User: The target is a DUF2188 domain-containing protein from Burkholderia stabilis, possibly just one domain of it.

Target sequence: MTTSSSLLSQAPPALHVFEQDGGWHWGITIPRAIGSGFKLIAYSEHIFSAEDTAQRDGDRALASIVASDGH

The starting antibody Fv: VH: EVQLQQSGTVLARPGTSVKMSCKASGYTDTGQAMHWVKQRPGQGLEWIGSIDPGLGIANYKQKFKGKAKLTAVTSASTAYMEVNSLTNEDSAVYYCTRGNYALYFRYWGQGTLVTVSA VL: DIQMTQTTSSLSASLGDRVTIGCRASQDYGAVANWYQQKPDGAVRLLIYYDDRLESGVPSRFSGSGSGTHFSLTISNLEQEDIGTYFCHQAYLGLWTFGSGTKLEIK

Here is the predicted structure of the unmutated complex.
């Protein structure tokens, strides 16, 4: 285990697609800067009736965020 | 280049309604929600709600439900906010703003000043 | 519900100073904090997003930090153009909440 892990590039945002409250949702997270766990940077404001619809909308959102993220 | 262009200053009488617009240009993805923010003179920024122009779904802060109505015309890249039953408390600058799906506001309109004369 | 508290409502500082503006969330929702500058003419721009990321075109003398419920914006080497009001911001469960703002004046 090396301390040089602080030289690694920032972890990319991660898309999560999940079922909750009778529908499908997506959320996008980044790791916390200190400690373990994640912070939410985007989420679906709509409830999707199908997983693939939520996935497709989430994929579009993630691609847009990655394109605009700190260059 | 992304721009949000808002409609001009409104002088209104109490008890009437005002409808203001926010036209977006320069986006490659026009399905992103438009948000609206209120600022009374000398006060801070207050989120009103959002409209998803692709899905036609609006969300509101509780205090603005029934007070503000958000709509959009996707083909014109324009979002609208109507504020009804105007009082002096509604005198404010109203901003439209939009992020890139993320939970921040990167792009801001210039603001629409609404003055409700007593 | 989320409350974002900026305890300092106004701040007076000199050119070249280093100033820090604080913001506290009522609890740790696992949400990022963002910072906005409002110029005296009313124009609003994003400065910092995702707690500590500098927006493109914003001078590097601006920086952000924080983690759980405590967030800060630091302006090093204060310049005349930095006059304005600074707002922190979070979103959670469809609600978008701004701090009350910190007005920065230059002596």

What does the site look like?

Model: It includes a target strand around K39, L40 and I41, a helix running through S64, I65, S68 and D69, and loop residues such as R32 and H46. Numbering is sequential along each chain, without an antibody scheme. All structures and binding effects here are computed estimates, untested by experiment.

User: Each round is compared with the incumbent, the best design so far. What does R to D at position 106 of VH do?

Model: It is predicted to destabilize the complex. This CDR-H3 arginine hydrogen-bonds to target S68, whereas aspartate finds no lasting partner. The pose shifts, and although contacts form elsewhere, VH N100 loses its hold on target S64. The arginine may help position the loop.

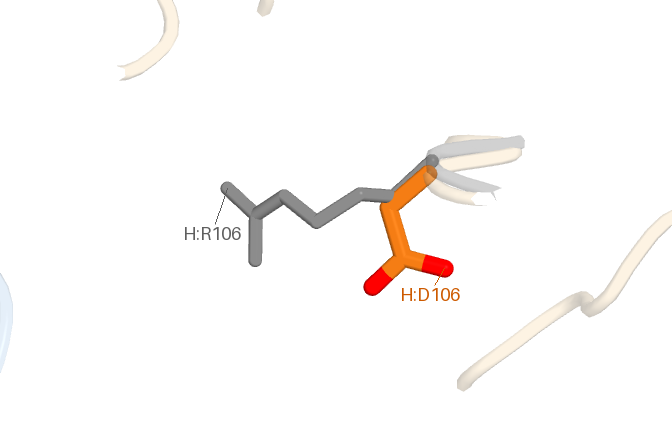
VH R106D, with the old binder overlaid on the new pose, the old side chain gray and the new orange; no target residue, otherwise blue, is near enough to draw. Only one of the repeated predictions is pictured each time, with dashes for its possible hydrogen bonds; the text follows the consensus of the predictions, so the two can differ.

User: And S to D at position 50 of VH?

Model: Predicted affinity is essentially unchanged. The CDR-H2 serine has no regular partner, and aspartate brings a negative charge near target E45, apparently at little cost.

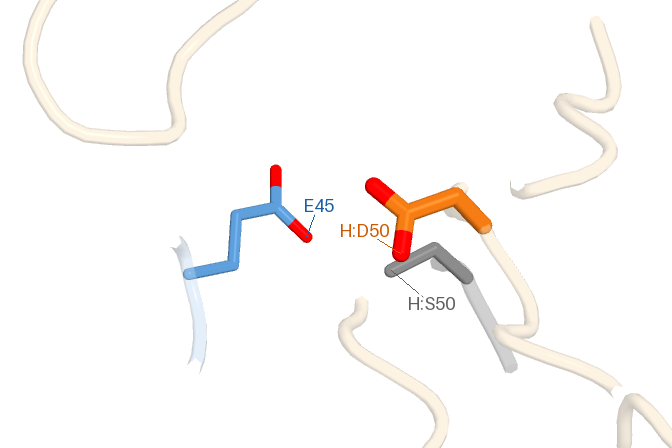
VH S50D with target E45.

User: What about D to S at position 29 of VH?

Model: The complex is predicted to be about as stable. Neither residue engages the target consistently from this CDR-H1 position, though VH N100 loses some contact with target S64.

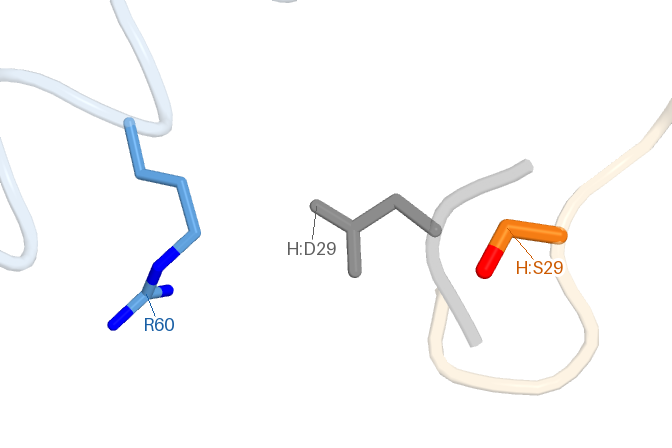
VH D29S with target R60.

User: How does G to S at position 30 of VL fare?

Model: No real affinity difference is expected. Serine keeps the CDR-L1 backbone hydrogen bond to target L40 and adds a bond to target R32. An exposed hydrogen bond often just replaces one to water, which may explain the tie.

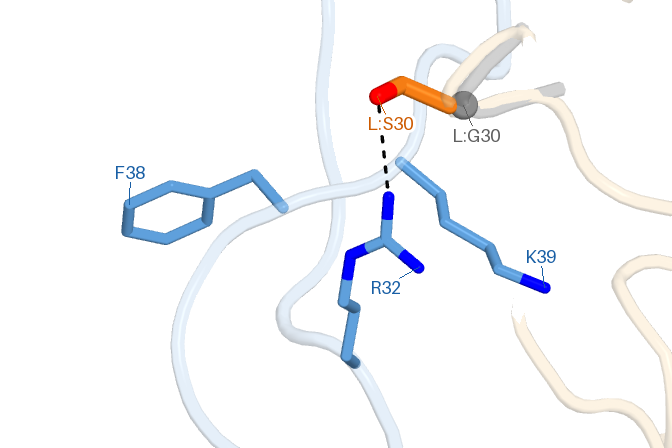
VL G30S with target R32, F38 and K39.

User: Suppose VH takes R to E at position 106.

Model: That is expected to reduce affinity sharply. The bond to target S68 disappears with nothing in its place. VH N100 also loosens from target S64, and VL Y50 leaves target I30. Though longer than aspartate, glutamate cannot donate hydrogen bonds as arginine does.

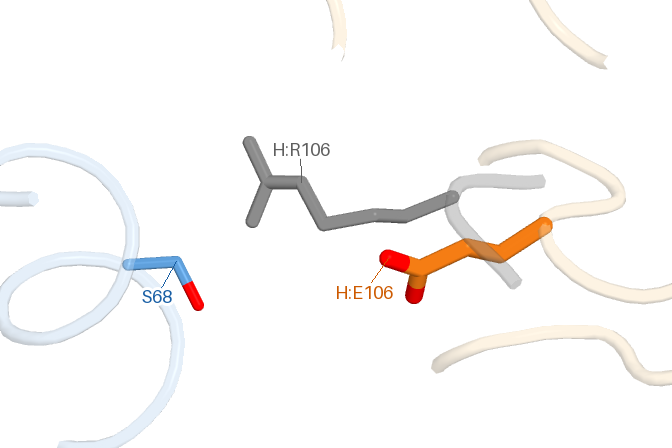
VH R106E with target S68.

User: What follows from I to N at position 57 of VH?

Model: Predicted stability holds level. The CDR-H2 isoleucine only grazes target H46, so little seems lost when asparagine drops that contact.

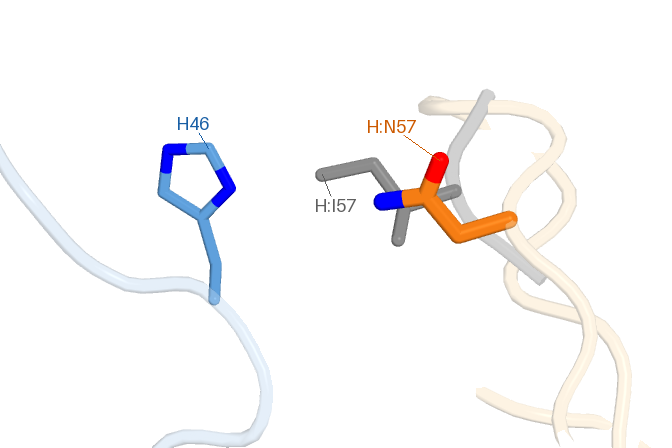
VH I57N with target H46.

User: And Y to H at position 50 of VL?

Model: Affinity is expected to stay about the same. The CDR-L2 tyrosine rests against target I30, I41 and D69. Histidine keeps only I41 but also hydrogen-bonds to its backbone. VH N100 loses target S64 while VH Y101 gains a backbone bond to target Y43, so the exchanges may cancel.

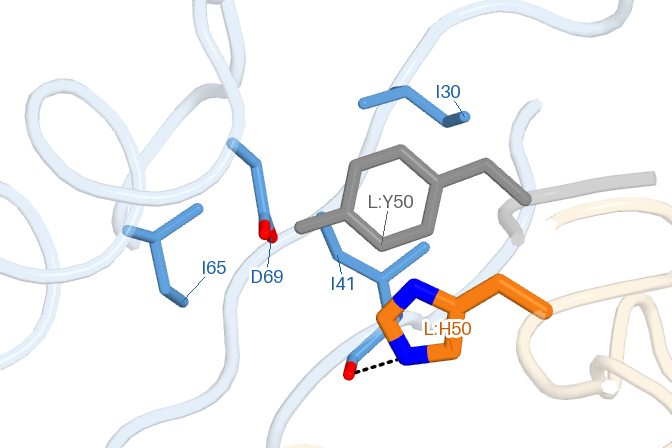
VL Y50H with target I30, I41, I65 and D69.

User: What about Y to I at that position?

Model: The change is predicted to destabilize the complex. Isoleucine also keeps only target I41, but without histidine's hydrogen bond. Despite new contacts with target E45 and L40 elsewhere, CDR-H3 loosens from target S64. A flat ring with a polar group seems to suit this spot better.

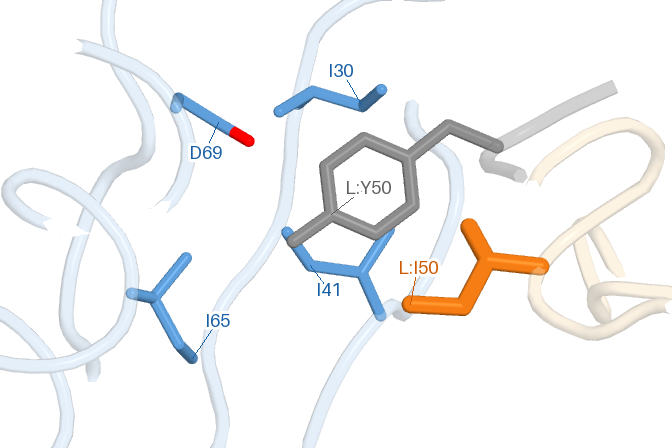
VL Y50I with target I30, I41, I65 and D69.

User: What does L to Y at position 55 of VH do?

Model: It is expected to enhance affinity, and this design becomes the incumbent. The CDR-H2 leucine touches only target H46. Tyrosine keeps that contact, reaches target F48 and D57, and hydrogen-bonds to D57. Its ring probably suits the aromatic neighbors while its hydroxyl serves the carboxylate.

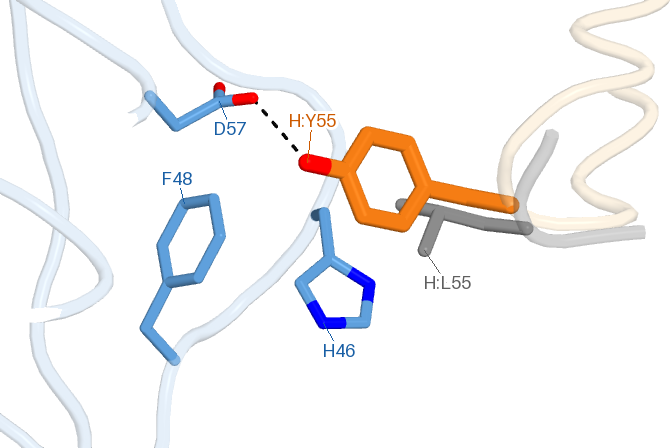
VH L55Y with target H46, F48 and D57.

User: How about G to T at position 30 of VL?

Model: Reduced affinity is expected. The backbone bond to target L40 survives, but contacts slip elsewhere, including VH Y55 against target D57 and VL D51 against target K39. Since serine is tolerated, threonine's branching may be the difficulty.

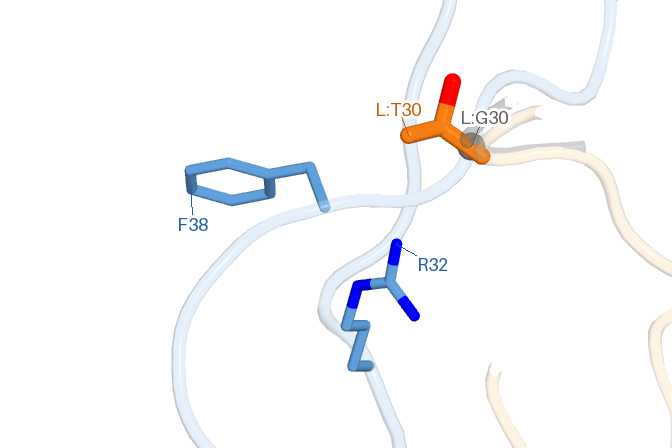
VL G30T with target R32 and F38.

User: And A to G at position 102 of VH?

Model: This is predicted to destabilize the complex. The CDR-H3 alanine sets its methyl against target I65, while glycine merely skims I41, A42 and I65. Several contacts elsewhere fade too. Removing the methyl probably leaves a gap and makes the loop more flexible.

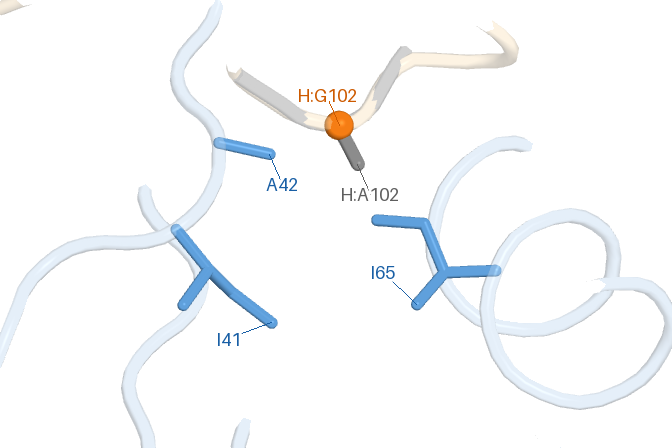
VH A102G with target I41, A42 and I65.

User: What happens with R to I at position 53 of VL?

Model: A large drop in affinity is expected, and no reliable binding arrangement emerges. The CDR-L2 arginine only brushes target S9, A11 and I30, so its contacts do not explain the size of the effect.

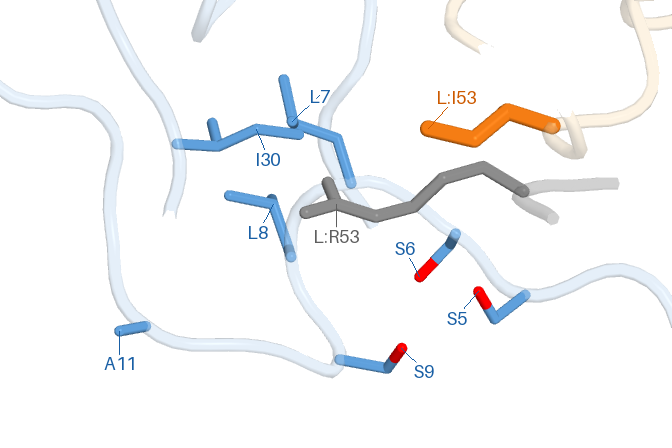
VL R53I with target S5 through S9, A11 and I30.

User: And R to V at position 106 of VH?

Model: It is predicted to destabilize the complex severely. In the incumbent, arginine bonds to target S68 and forms a salt bridge with D69. Valine just grazes target H71, and a new bridge from VL R53 to D69 does not compensate. Because a neutral replacement also suffers, losing arginine's reach and charge seems the common problem.

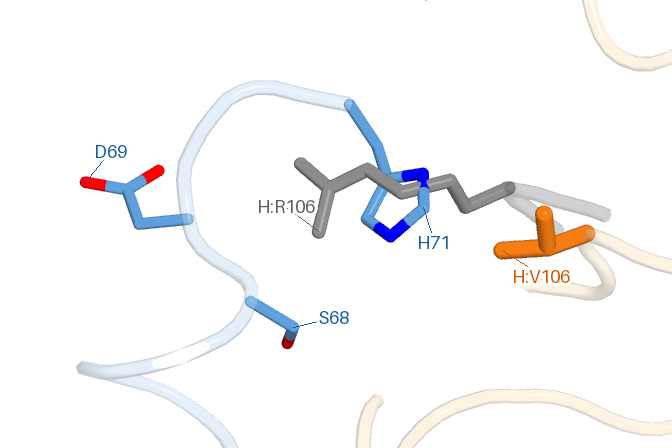
VH R106V with target S68, D69 and H71.

User: What about Y to F at position 49 of VL?

Model: The predicted effect on stability is negligible. Either ring lies against target D69 from this framework position, suggesting the hydroxyl is dispensable.

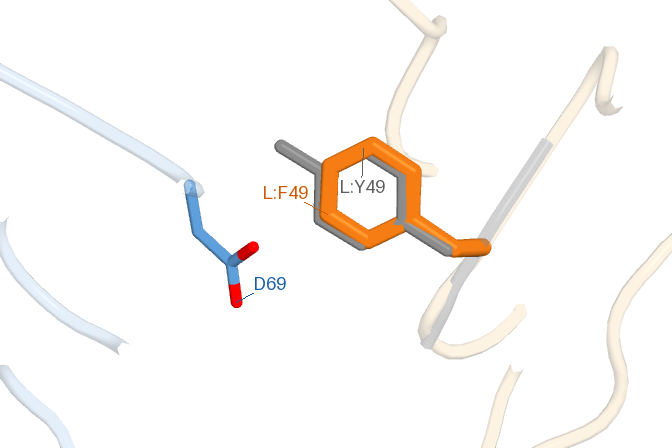
VL Y49F with target D69.

User: How does L to F at position 103 of VH fare?

Model: It is predicted to stabilize the complex, and joins VH Y55 in the new incumbent. Both CDR-H3 residues sit against target L40, I41 and A42 and share a backbone hydrogen bond with I41. The larger ring may cover this hydrophobic strand more fully, though the unchanged partners cannot confirm that.

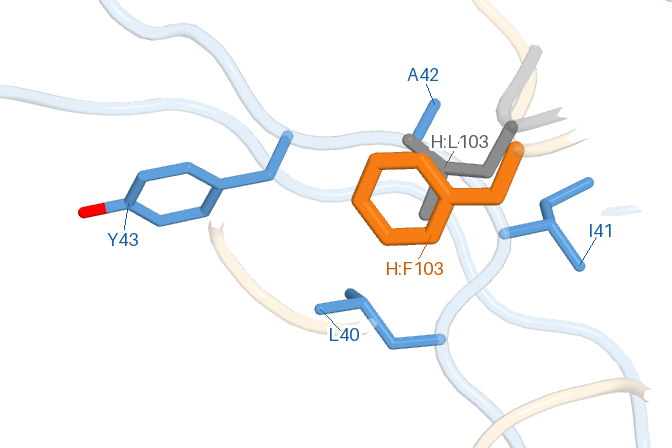
VH L103F with target L40, I41, A42 and Y43.

User: And Q to H at position 32 of VH?

Model: Expected affinity hardly moves. Glutamine and histidine both make only glancing contact with target S64, so this CDR-H1 position appears peripheral.

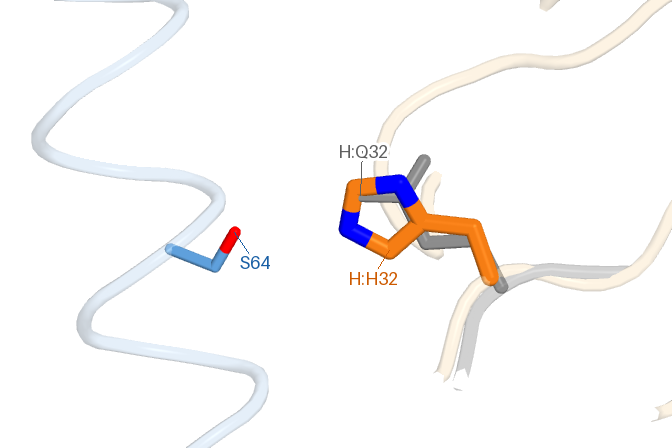
VH Q32H with target S64.

User: What does V to W at position 32 of VL do?

Model: It is expected to reduce affinity greatly, with no dependable placement of the binder. The CDR-L1 valine nestles against target K39 and I41. Tryptophan is probably too bulky there, though the uncertain structure leaves that unproven.

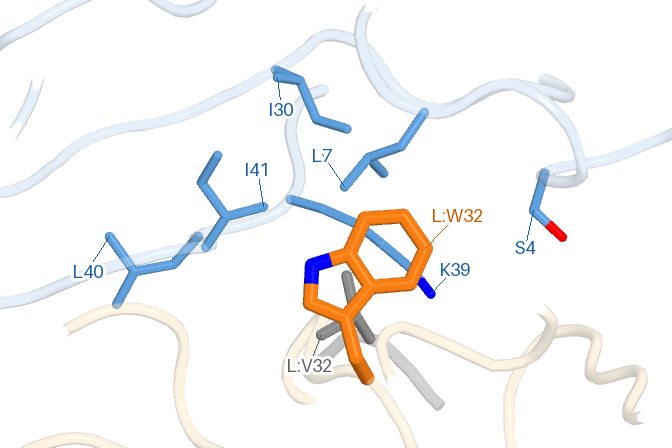
VL V32W with target S4, L7, I30, K39, L40 and I41.

User: What about Y to I at position 50 of VL in the present incumbent?

Model: Again, it is predicted to destabilize the complex. Tyrosine now hydrogen-bonds to target D69 besides touching I30, I41 and D69, and isoleucine retains only I41. VH Y104 also loses contact with D69, as do VL A31 and D51 with target K39. The preference for a polar ring appears to hold in both backgrounds.

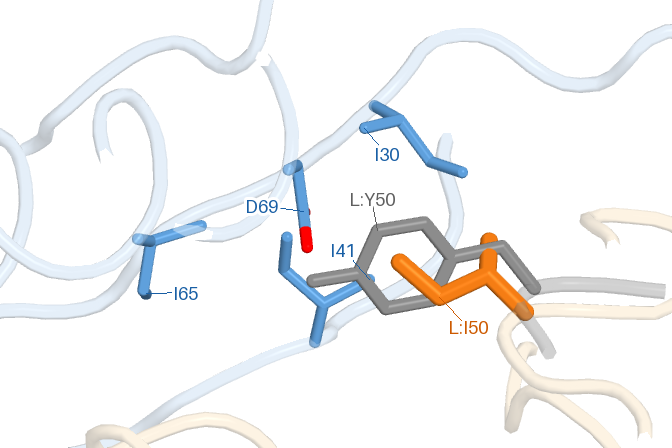
VL Y50I with target I30, I41, I65 and D69.

User: Which design is best overall?

Model: The incumbent with two VH changes, L to Y at position 55 and L to F at position 103. It is expected to enhance affinity over the start, with moderate confidence in the modeled interface.

Its sequences: VH: EVQLQQSGTVLARPGTSVKMSCKASGYTDTGQAMHWVKQRPGQGLEWIGSIDPGYGIANYKQKFKGKAKLTAVTSASTAYMEVNSLTNEDSAVYYCTRGNYAFYFRYWGQGTLVTVSA VL: DIQMTQTTSSLSASLGDRVTIGCRASQDYGAVANWYQQKPDGAVRLLIYYDDRLESGVPSRFSGSGSGTHFSLTISNLEQEDIGTYFCHQAYLGLWTFGSGTKLEIK

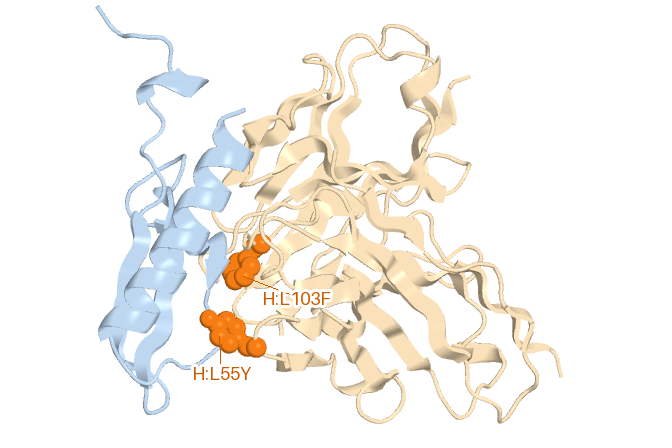
The final complex, with the target pale blue, the binder pale orange and side chains differing from the start as orange spheres.

User: So what does this target want from a binder?

Model: The predictions favor aromatics in three places: tyrosine at VH 55 for target H46, F48 and D57, phenylalanine at VH 103 for the L40 to A42 strand, and tyrosine or histidine at VL 50 beside I41. Along the target helix, they favor arginine at VH 106 for S68 and D69, and alanine over glycine at VH 102 for I65. Near the strand, they favor staying small, with glycine or serine at VL 30 and valine at VL 32.

VH N100 and Y101 also contact the helix, and VL D28 and D51 pair with target R32 and K39, though no round tests them.

The predictions argue against acids or valine at VH 106, threonine at VL 30, tryptophan at VL 32, and isoleucine at VL 50 or 53.